A nanobody against an acidic helical site on nitrogen regulatory protein P-II

Carboxylates are costly to bury, since they must give up water, while the aliphatic groups beside them favor being covered. A binder faces both at this largely helical site on nitrogen regulatory protein P-II from the Terrabacteria group. All structures and binding effects described here are computed, not measured.

The target sequence is MKKIEAIIRPIRLEIVKAALADAGITGMTASDVRGSGRPNEERSPFFRGSEYIIYLSPKLKLEVVVRDEDVDLAIEVILENARTGEEGDGKIFVLPIAGAERIRTGETGDAVL

The starting nanobody is QVQLQESGGGLVQAGGSLRLSCAASGTSFILRAMGWYRQAPGKERELVAGILLLGFTTYADSVKSRFTISRDNAKNTVYLQMNSLKPEDTAVYYCAAKPGILSSEIYWGQGTQVTVSS

Here is the predicted structure of the unmutated complex.
């Protein structure tokens, strides 16, 4: 069991959501976040008194928990539908999940997916 | 065009070991799925082992615990470590690769002969 955290362009949420559902991956959570990636020198404002300015821009964090066998499929679907080819397309992180439990029933593990 | 080059086949005595390698070249895209198939004379080609880009593996029941698949993503290379070889493992072993899980296209190597003598 792994959690996929995808930081994507907000405008891409609906396409990625639909594609994940089409691939049979329906349990997901989205949140509005602010993020930074590799600094673009042309977009870094000069700040008087500091040489270190981190610019955070609007991003969308999409969280999906999947079985180990579905990780590469989920990543493929997200990449194919979130990519524009331009800077700021975001990143995907894969995290291990130590456990999961359904609040309503107490079911545990992959059964909650 | 994607080219898959197998190496490491040969003749070995029962109980011995071989390591197969398959290097992919001629592609500008990542091969998300790689694996090994085998075909014995008069038999259908069968999956031996598969490995996904992030390391998820599958094995045919007949080779579990004896064979280990691995990949080096930087080299676009997949390996099959074959231990405790049996005469029934004798076959032509084919490297296979797919660009994506959902891709219908499968690229094949030319095959490498593995012969296990008793």
């Amino acid at each position: 069991m792994k959690k996929i955290e995808a930081i994507i362009r907000p405008i891409r949420l609906e396409i990625v959501k639909a594609a994940l559902a089409d691939a049979g991956i329906t349990g997901m959570t989205a949140s509005d976040v602010r993020g930074s990636g590799r600094p673009n020198e042309e977009r870094s404002p000069f700040f008087r008194g500091s040489e270190y300015i981190i610019y955070l821009s609007p991003k969308l964090k999409l969280e999906v928990v999947v079985r180990d066998e579905d990780v590469d499929l989920a990543i493929e679907v997200i990449l194919e539908n979130a990519r524009t080819g331009e800077e700021g397309d975001g990143k995907i992180f894969v995290l291990p999940i130590a456990g999961a439990e359904r609040i309503r029933t107490g079911e545990t593990g992959d059964a909650v997916l | 065009q994607v080219q898959l080059q197998e190496s490491g086949g040969g003749l070995v005595q029962a109980g011995g070991s071989l390591r197969l390698s398959c290097a992919a070249s001629g592609t500008s895209f990542i091969l998300r799925a790689m694996g090994w198939y085998r075909q014995a004379p008069g038999k259908e080609r069968e999956l031996v082992a598969g490995i996904l880009l992030l390391g998820f593996t599958t094995y045919a029941d007949s080779v579990k615990s004896r064979f280990t698949i691995s990949r080096d993503n930087a080299k676009n290379t997949v390996y099959l470590q074959m231990n405790s070889l049996k005469p029934e493992d004798t076959a032509v072993y084919y490297c296979a690769a797919k660009p994506g899980i959902l891709s219908s296209e499968i690229y094949w190597g030319q095959g490498t002969q593995v012969t296990v003598s008793s």

Numbering is sequential along each chain, not by an antibody scheme. Initially, the binder's Arg32 (CDR1) forms a salt bridge with target Asp72. In CDR2, Leu52 and Leu54 lie against Asp72, and Phe56 covers target Asp68 and Glu69. In CDR3, Ile101 and Leu102 rest on target Leu73 and make backbone hydrogen bonds to target Glu76. Mutations are all in the binder, and each mutant is built on the working design, the best so far.

The first mutant combines Arg32Asp, Leu53Pro (CDR2) and Leu102Asn, and the predicted result is a large loss of binding. No reliable pose emerges. An acid replaces the partner of target Asp72, proline constrains a loop, and an amide replaces the leucine on target Leu73. Any of these could be responsible.

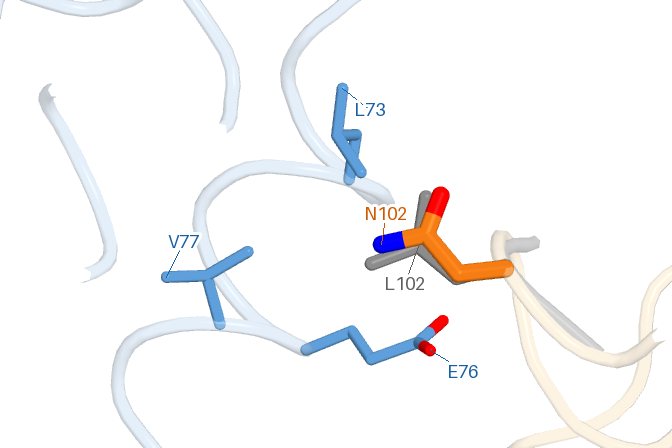
Leu102Asn, overlaid on the earlier pose near target Leu73, Glu76 and Val77, with the old side chain gray, the new one orange and target residues blue. In every panel, a dashed line is a polar contact in that particular model; the text goes by what most predictions agree on, which may be fewer bonds.

Leu102Glu alone is set against the working design, and its predicted binding is far inferior. The complex cannot be modelled with confidence. A carboxylate probably suits neither the hydrocarbon of target Leu73 nor the like charge of Glu76.

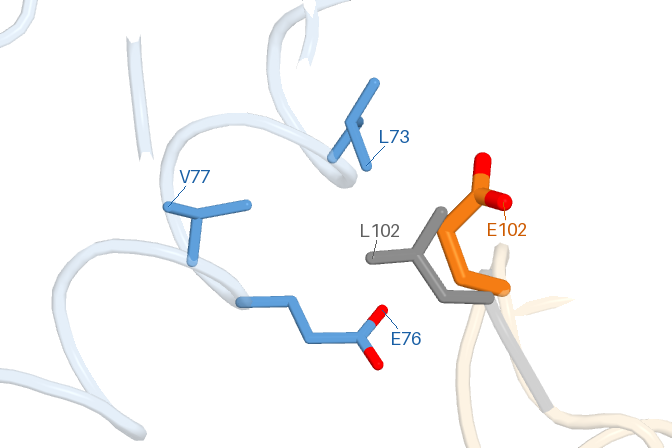
Leu102Glu beside target Leu73, Glu76 and Val77.

In this model, Leu53Phe appears to leave the binder better at binding the target. Both side chains merely graze target Asp72, so the contacts do not explain the gain. Phe53 joins the working design.

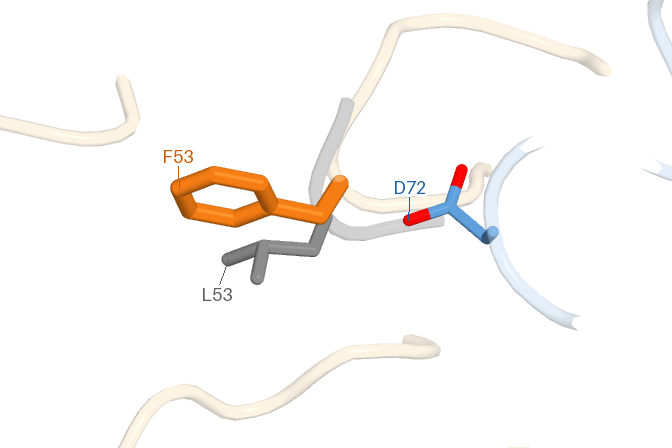
Leu53Phe beside target Asp72.

For Phe53Lys, Leu54Arg and Ser103Lys (CDR3) together, the predicted result is a large loss, with no dependable pose. Leu54 had lain against target Asp72, while Phe53 and Ser103 only brushed Asp72 and Glu76, respectively. Adding positive charge near an acidic surface is evidently not sufficient.

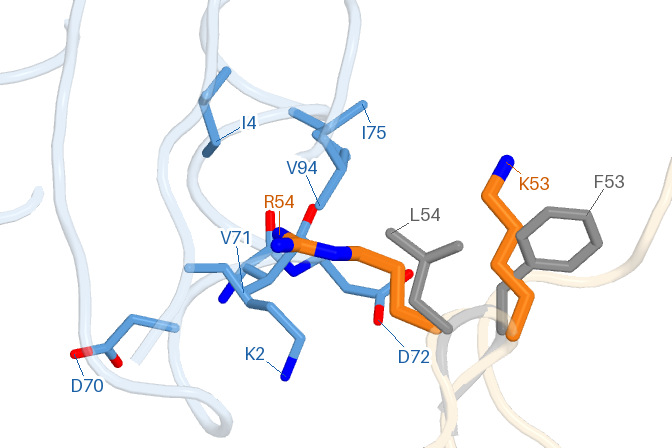
Leu54Arg and Phe53Lys, overlaid on the earlier pose near target Val71, Asp72, Ile75 and Val94.

The Leu52Tyr mutant is indistinguishable from the working design in predicted binding. Tyrosine lies against target Asp72 as leucine does, suggesting room for a ring but no reward for it. Leu52 stays.

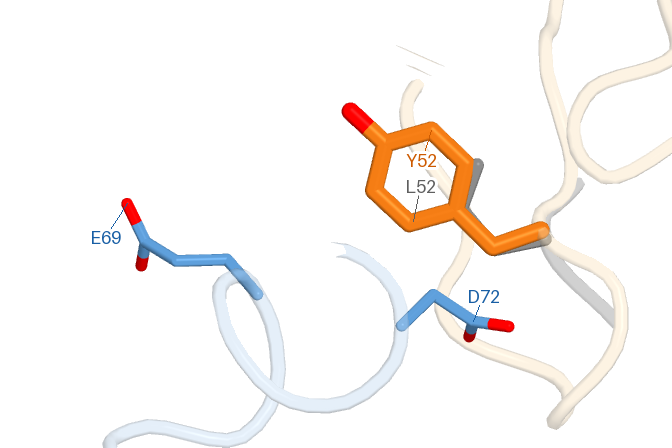
Leu52Tyr beside target Glu69 and Asp72.

Leu54Asp with Phe56Asn appears, in the model, to make binding much worse, and the binder has no convincing placement. Small polar groups replace two hydrophobic side chains, and the new acid would sit near target Asp72. Lost packing and repulsion are both plausible causes.

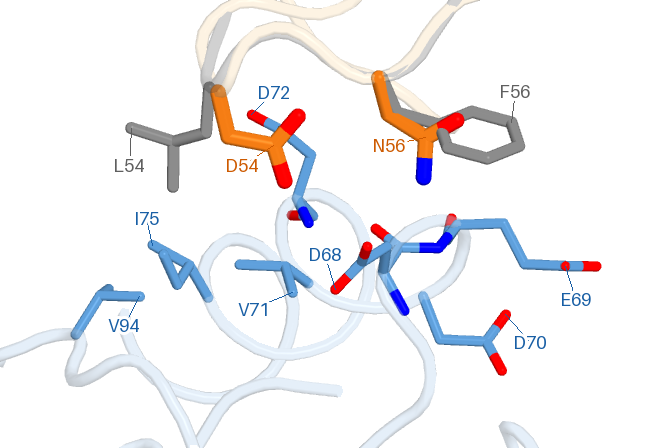
Leu54Asp and Phe56Asn, overlaid on the earlier pose near target Asp68, Glu69 and Asp72.

With Phe53Val, the computed result is a large loss relative to the working design. Yet Val53 gains a backbone hydrogen bond to target Asp72, and binder Leu54 now reaches target Val94. The contacts leave the loss unexplained, though a small, β-branched residue may support the loop less well than leucine or phenylalanine.

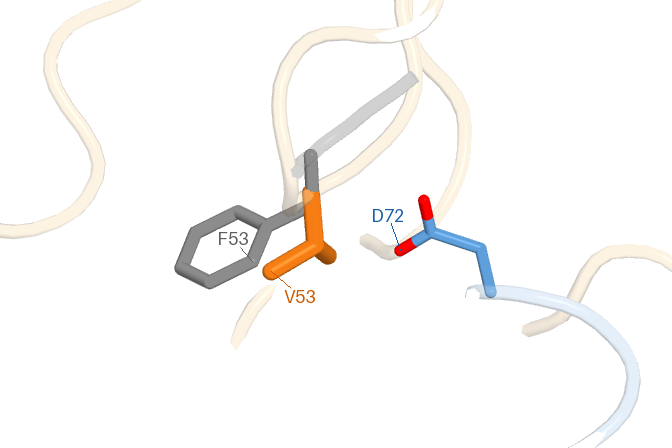
Phe53Val beside target Asp72.

The mutant carrying Phe56Asn and Leu102Gly is predicted to be far inferior, and its pose is uncertain. It gives up both the ring over target Asp68 and Glu69 and the side chain on Leu73, so neither mutation can be singled out.

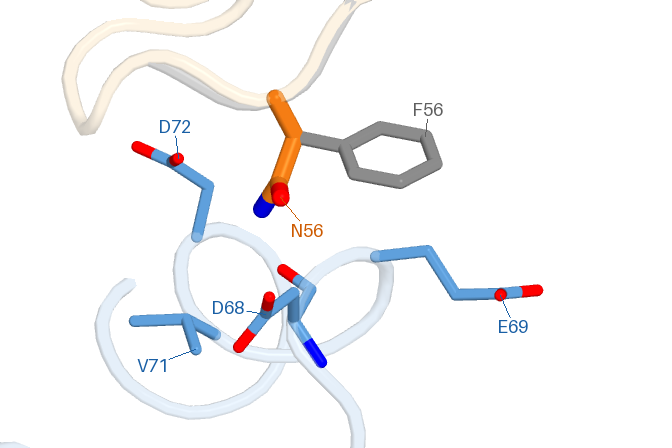
Phe56Asn, overlaid on the earlier pose near target Asp68, Glu69, Val71 and Asp72.

In the model, Ala33Gly (CDR1) with Leu54Phe appears to improve binding. Position 33 makes no persistent contact before or after. Phe54 keeps leucine's packing and backbone hydrogen bond with target Asp72 and extends onto Val71, Ile75 and the strand residue Val94. Covering this hydrophobic patch is a likely reason for the gain, although the glycine may contribute. Both mutations are carried forward.

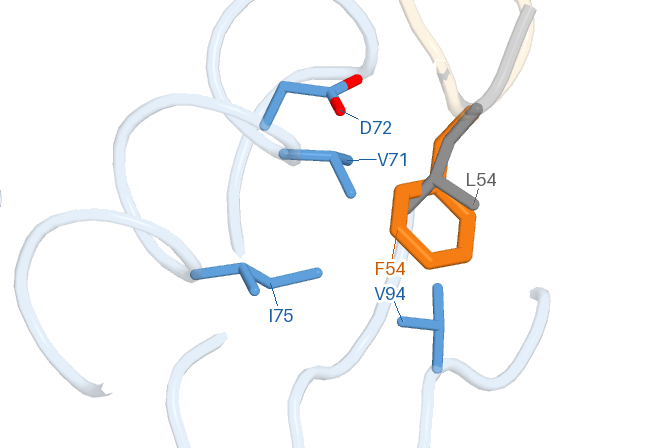
Leu54Phe beside target Val71, Asp72, Ile75 and Val94.

For Phe54Arg, the prediction is a large loss, with no trustworthy pose. Although target Asp72 is close, the ring's other partners, Val71, Ile75 and Val94, are aliphatic. They would offer a guanidinium group little in return for shedding its water.

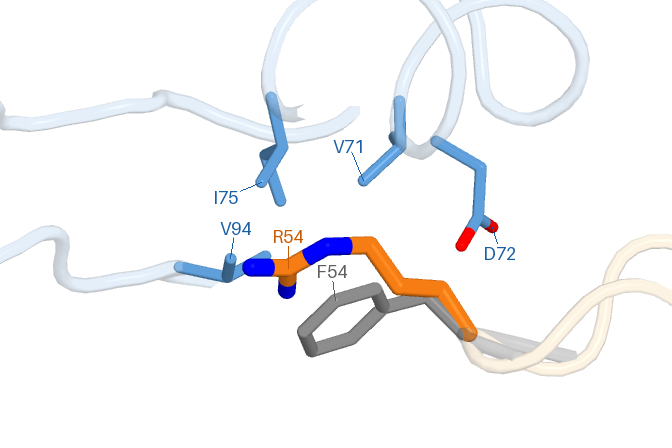
Phe54Arg, overlaid on the earlier pose near target Val71, Asp72, Ile75 and Val94.

Arg32Val with Ile101Thr is compared with the working design, and its modelled binding is far inferior. Val32 still touches target Asp72 but cannot form the salt bridge. Thr101 retains isoleucine's contacts with target Asp72, Leu73 and Glu76 and adds a hydrogen bond to Glu76, while binder Leu102 loses its own to that residue. The missing ion pair is one possible cause.

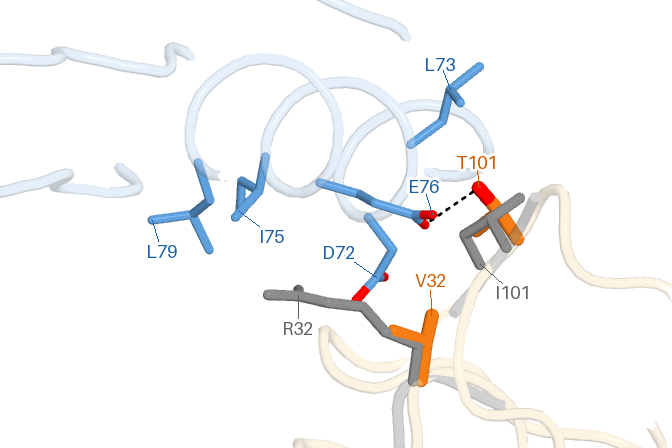
Ile101Thr and Arg32Val beside target Asp72, Leu73 and Glu76.

Arg32Ser alone also appears to leave the binder much worse in the model. Serine hydrogen-bonds to target Glu76, but both the packing and the salt bridge with Asp72 are gone. This isolates position 32 and suggests that a short, neutral donor cannot replace arginine's reach and charge.

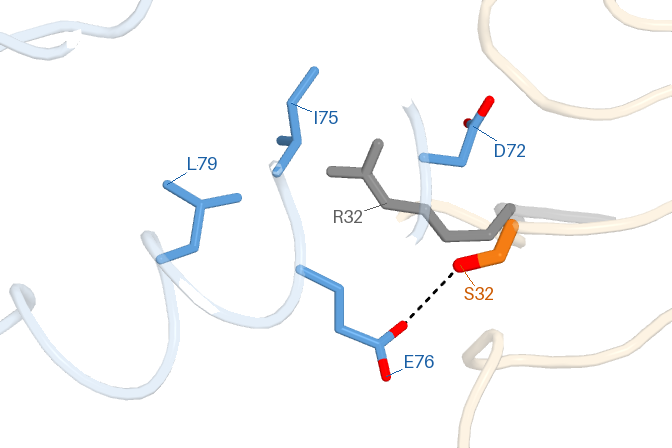
Arg32Ser beside target Asp72, Ile75, Glu76 and Leu79.

For Leu31Ile (CDR1), Phe54Tyr and Gly100Arg (CDR3) together, the predicted result is a gain. Position 31 still has no lasting contact, and Tyr54 keeps the contacts of phenylalanine. Where Gly100 only skimmed target Glu76, Arg100 forms a salt bridge with Glu80. That ion pair is an appealing explanation, but it is not tested alone. All three mutations enter the working design.

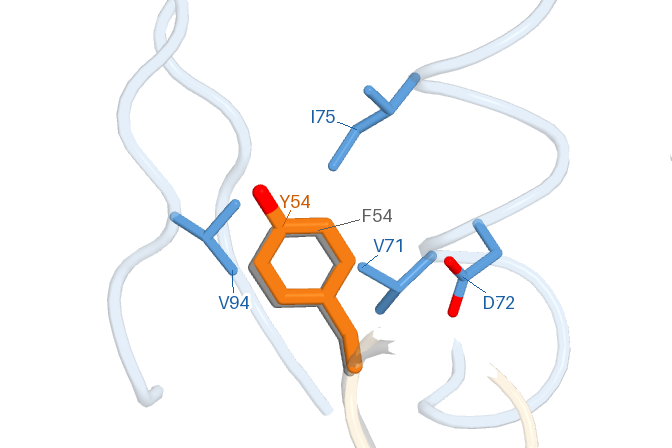
Phe54Tyr beside target Val71, Asp72, Ile75 and Val94.

The Phe56His and Leu102Phe mutant proves far inferior in predicted binding. His56 keeps target Glu69 but loses Asp68. Phe102 spreads across target Leu73, Glu76 and Val77, and binder Ile101 now presses against Glu76, but the backbone hydrogen bond from position 102 disappears. The added packing apparently fails to offset the losses.

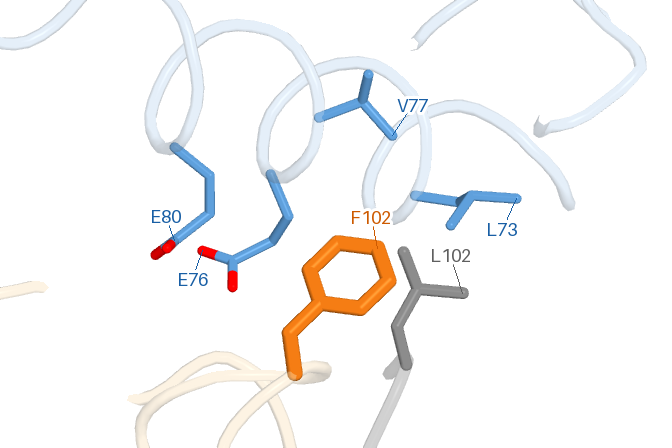
Leu102Phe beside target Leu73, Glu76, Val77 and Glu80.

In this model, Leu102Trp appears to weaken binding. Tryptophan preserves the contact with target Leu73 and the backbone hydrogen bond to Glu76, and also reaches target Ala23. No contact is lost to account for the result, though the bulky indole may fit less comfortably than leucine.

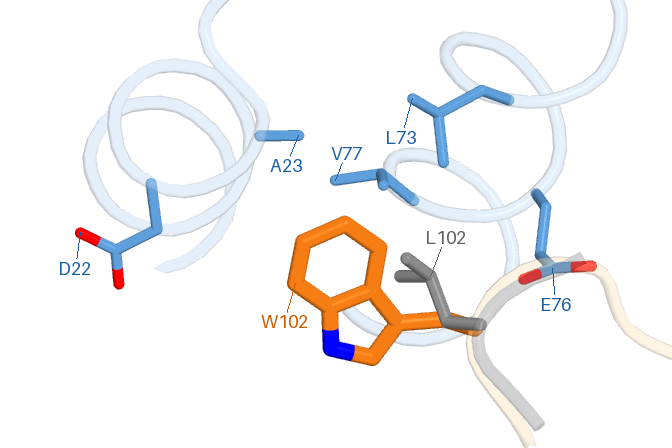
Leu102Trp beside target Ala23, Leu73, Glu76 and Val77.

With Ile101Lys, the computed result is a loss relative to the working design. Lysine keeps the packing on target Asp72 and Leu73 and the backbone hydrogen bond to Glu76, and binder Leu102 gains packing on Glu76. No salt bridge forms, so the amine may pay for partial burial without compensation.

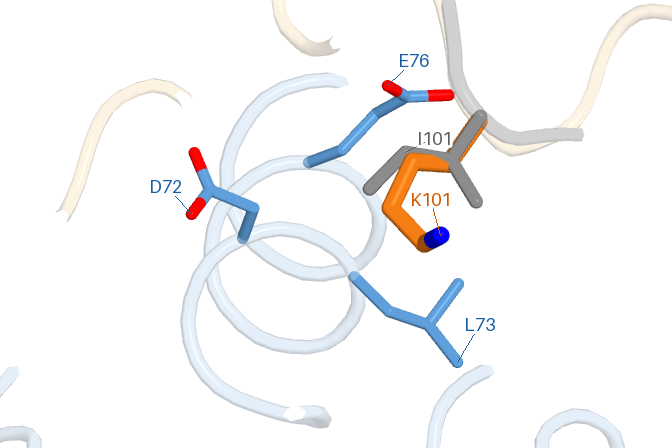
Ile101Lys beside target Asp72, Leu73 and Glu76.

The best design overall therefore carries Leu31Ile, Ala33Gly, Leu53Phe, Leu54Tyr and Gly100Arg. It is predicted to bind far better than the starting nanobody, with a confidently modelled interface in which Phe53 also makes a backbone hydrogen bond to target Asp72.

Its sequence is QVQLQESGGGLVQAGGSLRLSCAASGTSFIIRGMGWYRQAPGKERELVAGILFYGFTTYADSVKSRFTISRDNAKNTVYLQMNSLKPEDTAVYYCAAKPRILSSEIYWGQGTQVTVSS

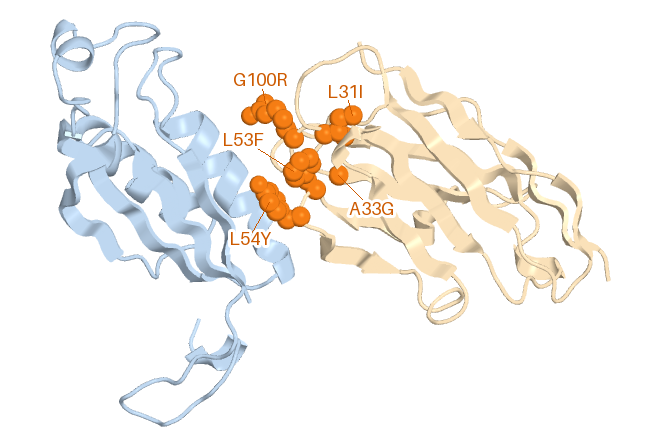
The final complex, with the target pale blue, the binder pale orange and side chains that differ from the start as orange spheres.

The predictions favor a binder that surrounds target Asp72, pairing it with Arg32 and offering it backbone hydrogen bonds from CDR2. The better designs place an aromatic ring at binder position 54 over target Val71, Ile75 and Val94, and the best adds Arg100 opposite Glu80, though both features arrive alongside other mutations. Phenylalanine is preferred at 53, and leucine or tyrosine serves at 52. Phe56 is worth retaining over target Asp68 and Glu69, although it is never replaced alone. At 101 and 102, the models favor isoleucine and leucine, covering target Leu73 while their backbone engages Glu76.

They disfavor giving up Arg32, placing valine at 53, enlarging Leu102, or putting charged side chains at 54, 101 or 102. On this acidic site, positive charge appears useful where it meets a particular carboxylate, and the aliphatic patches seem best met by uncharged side chains of suitable size.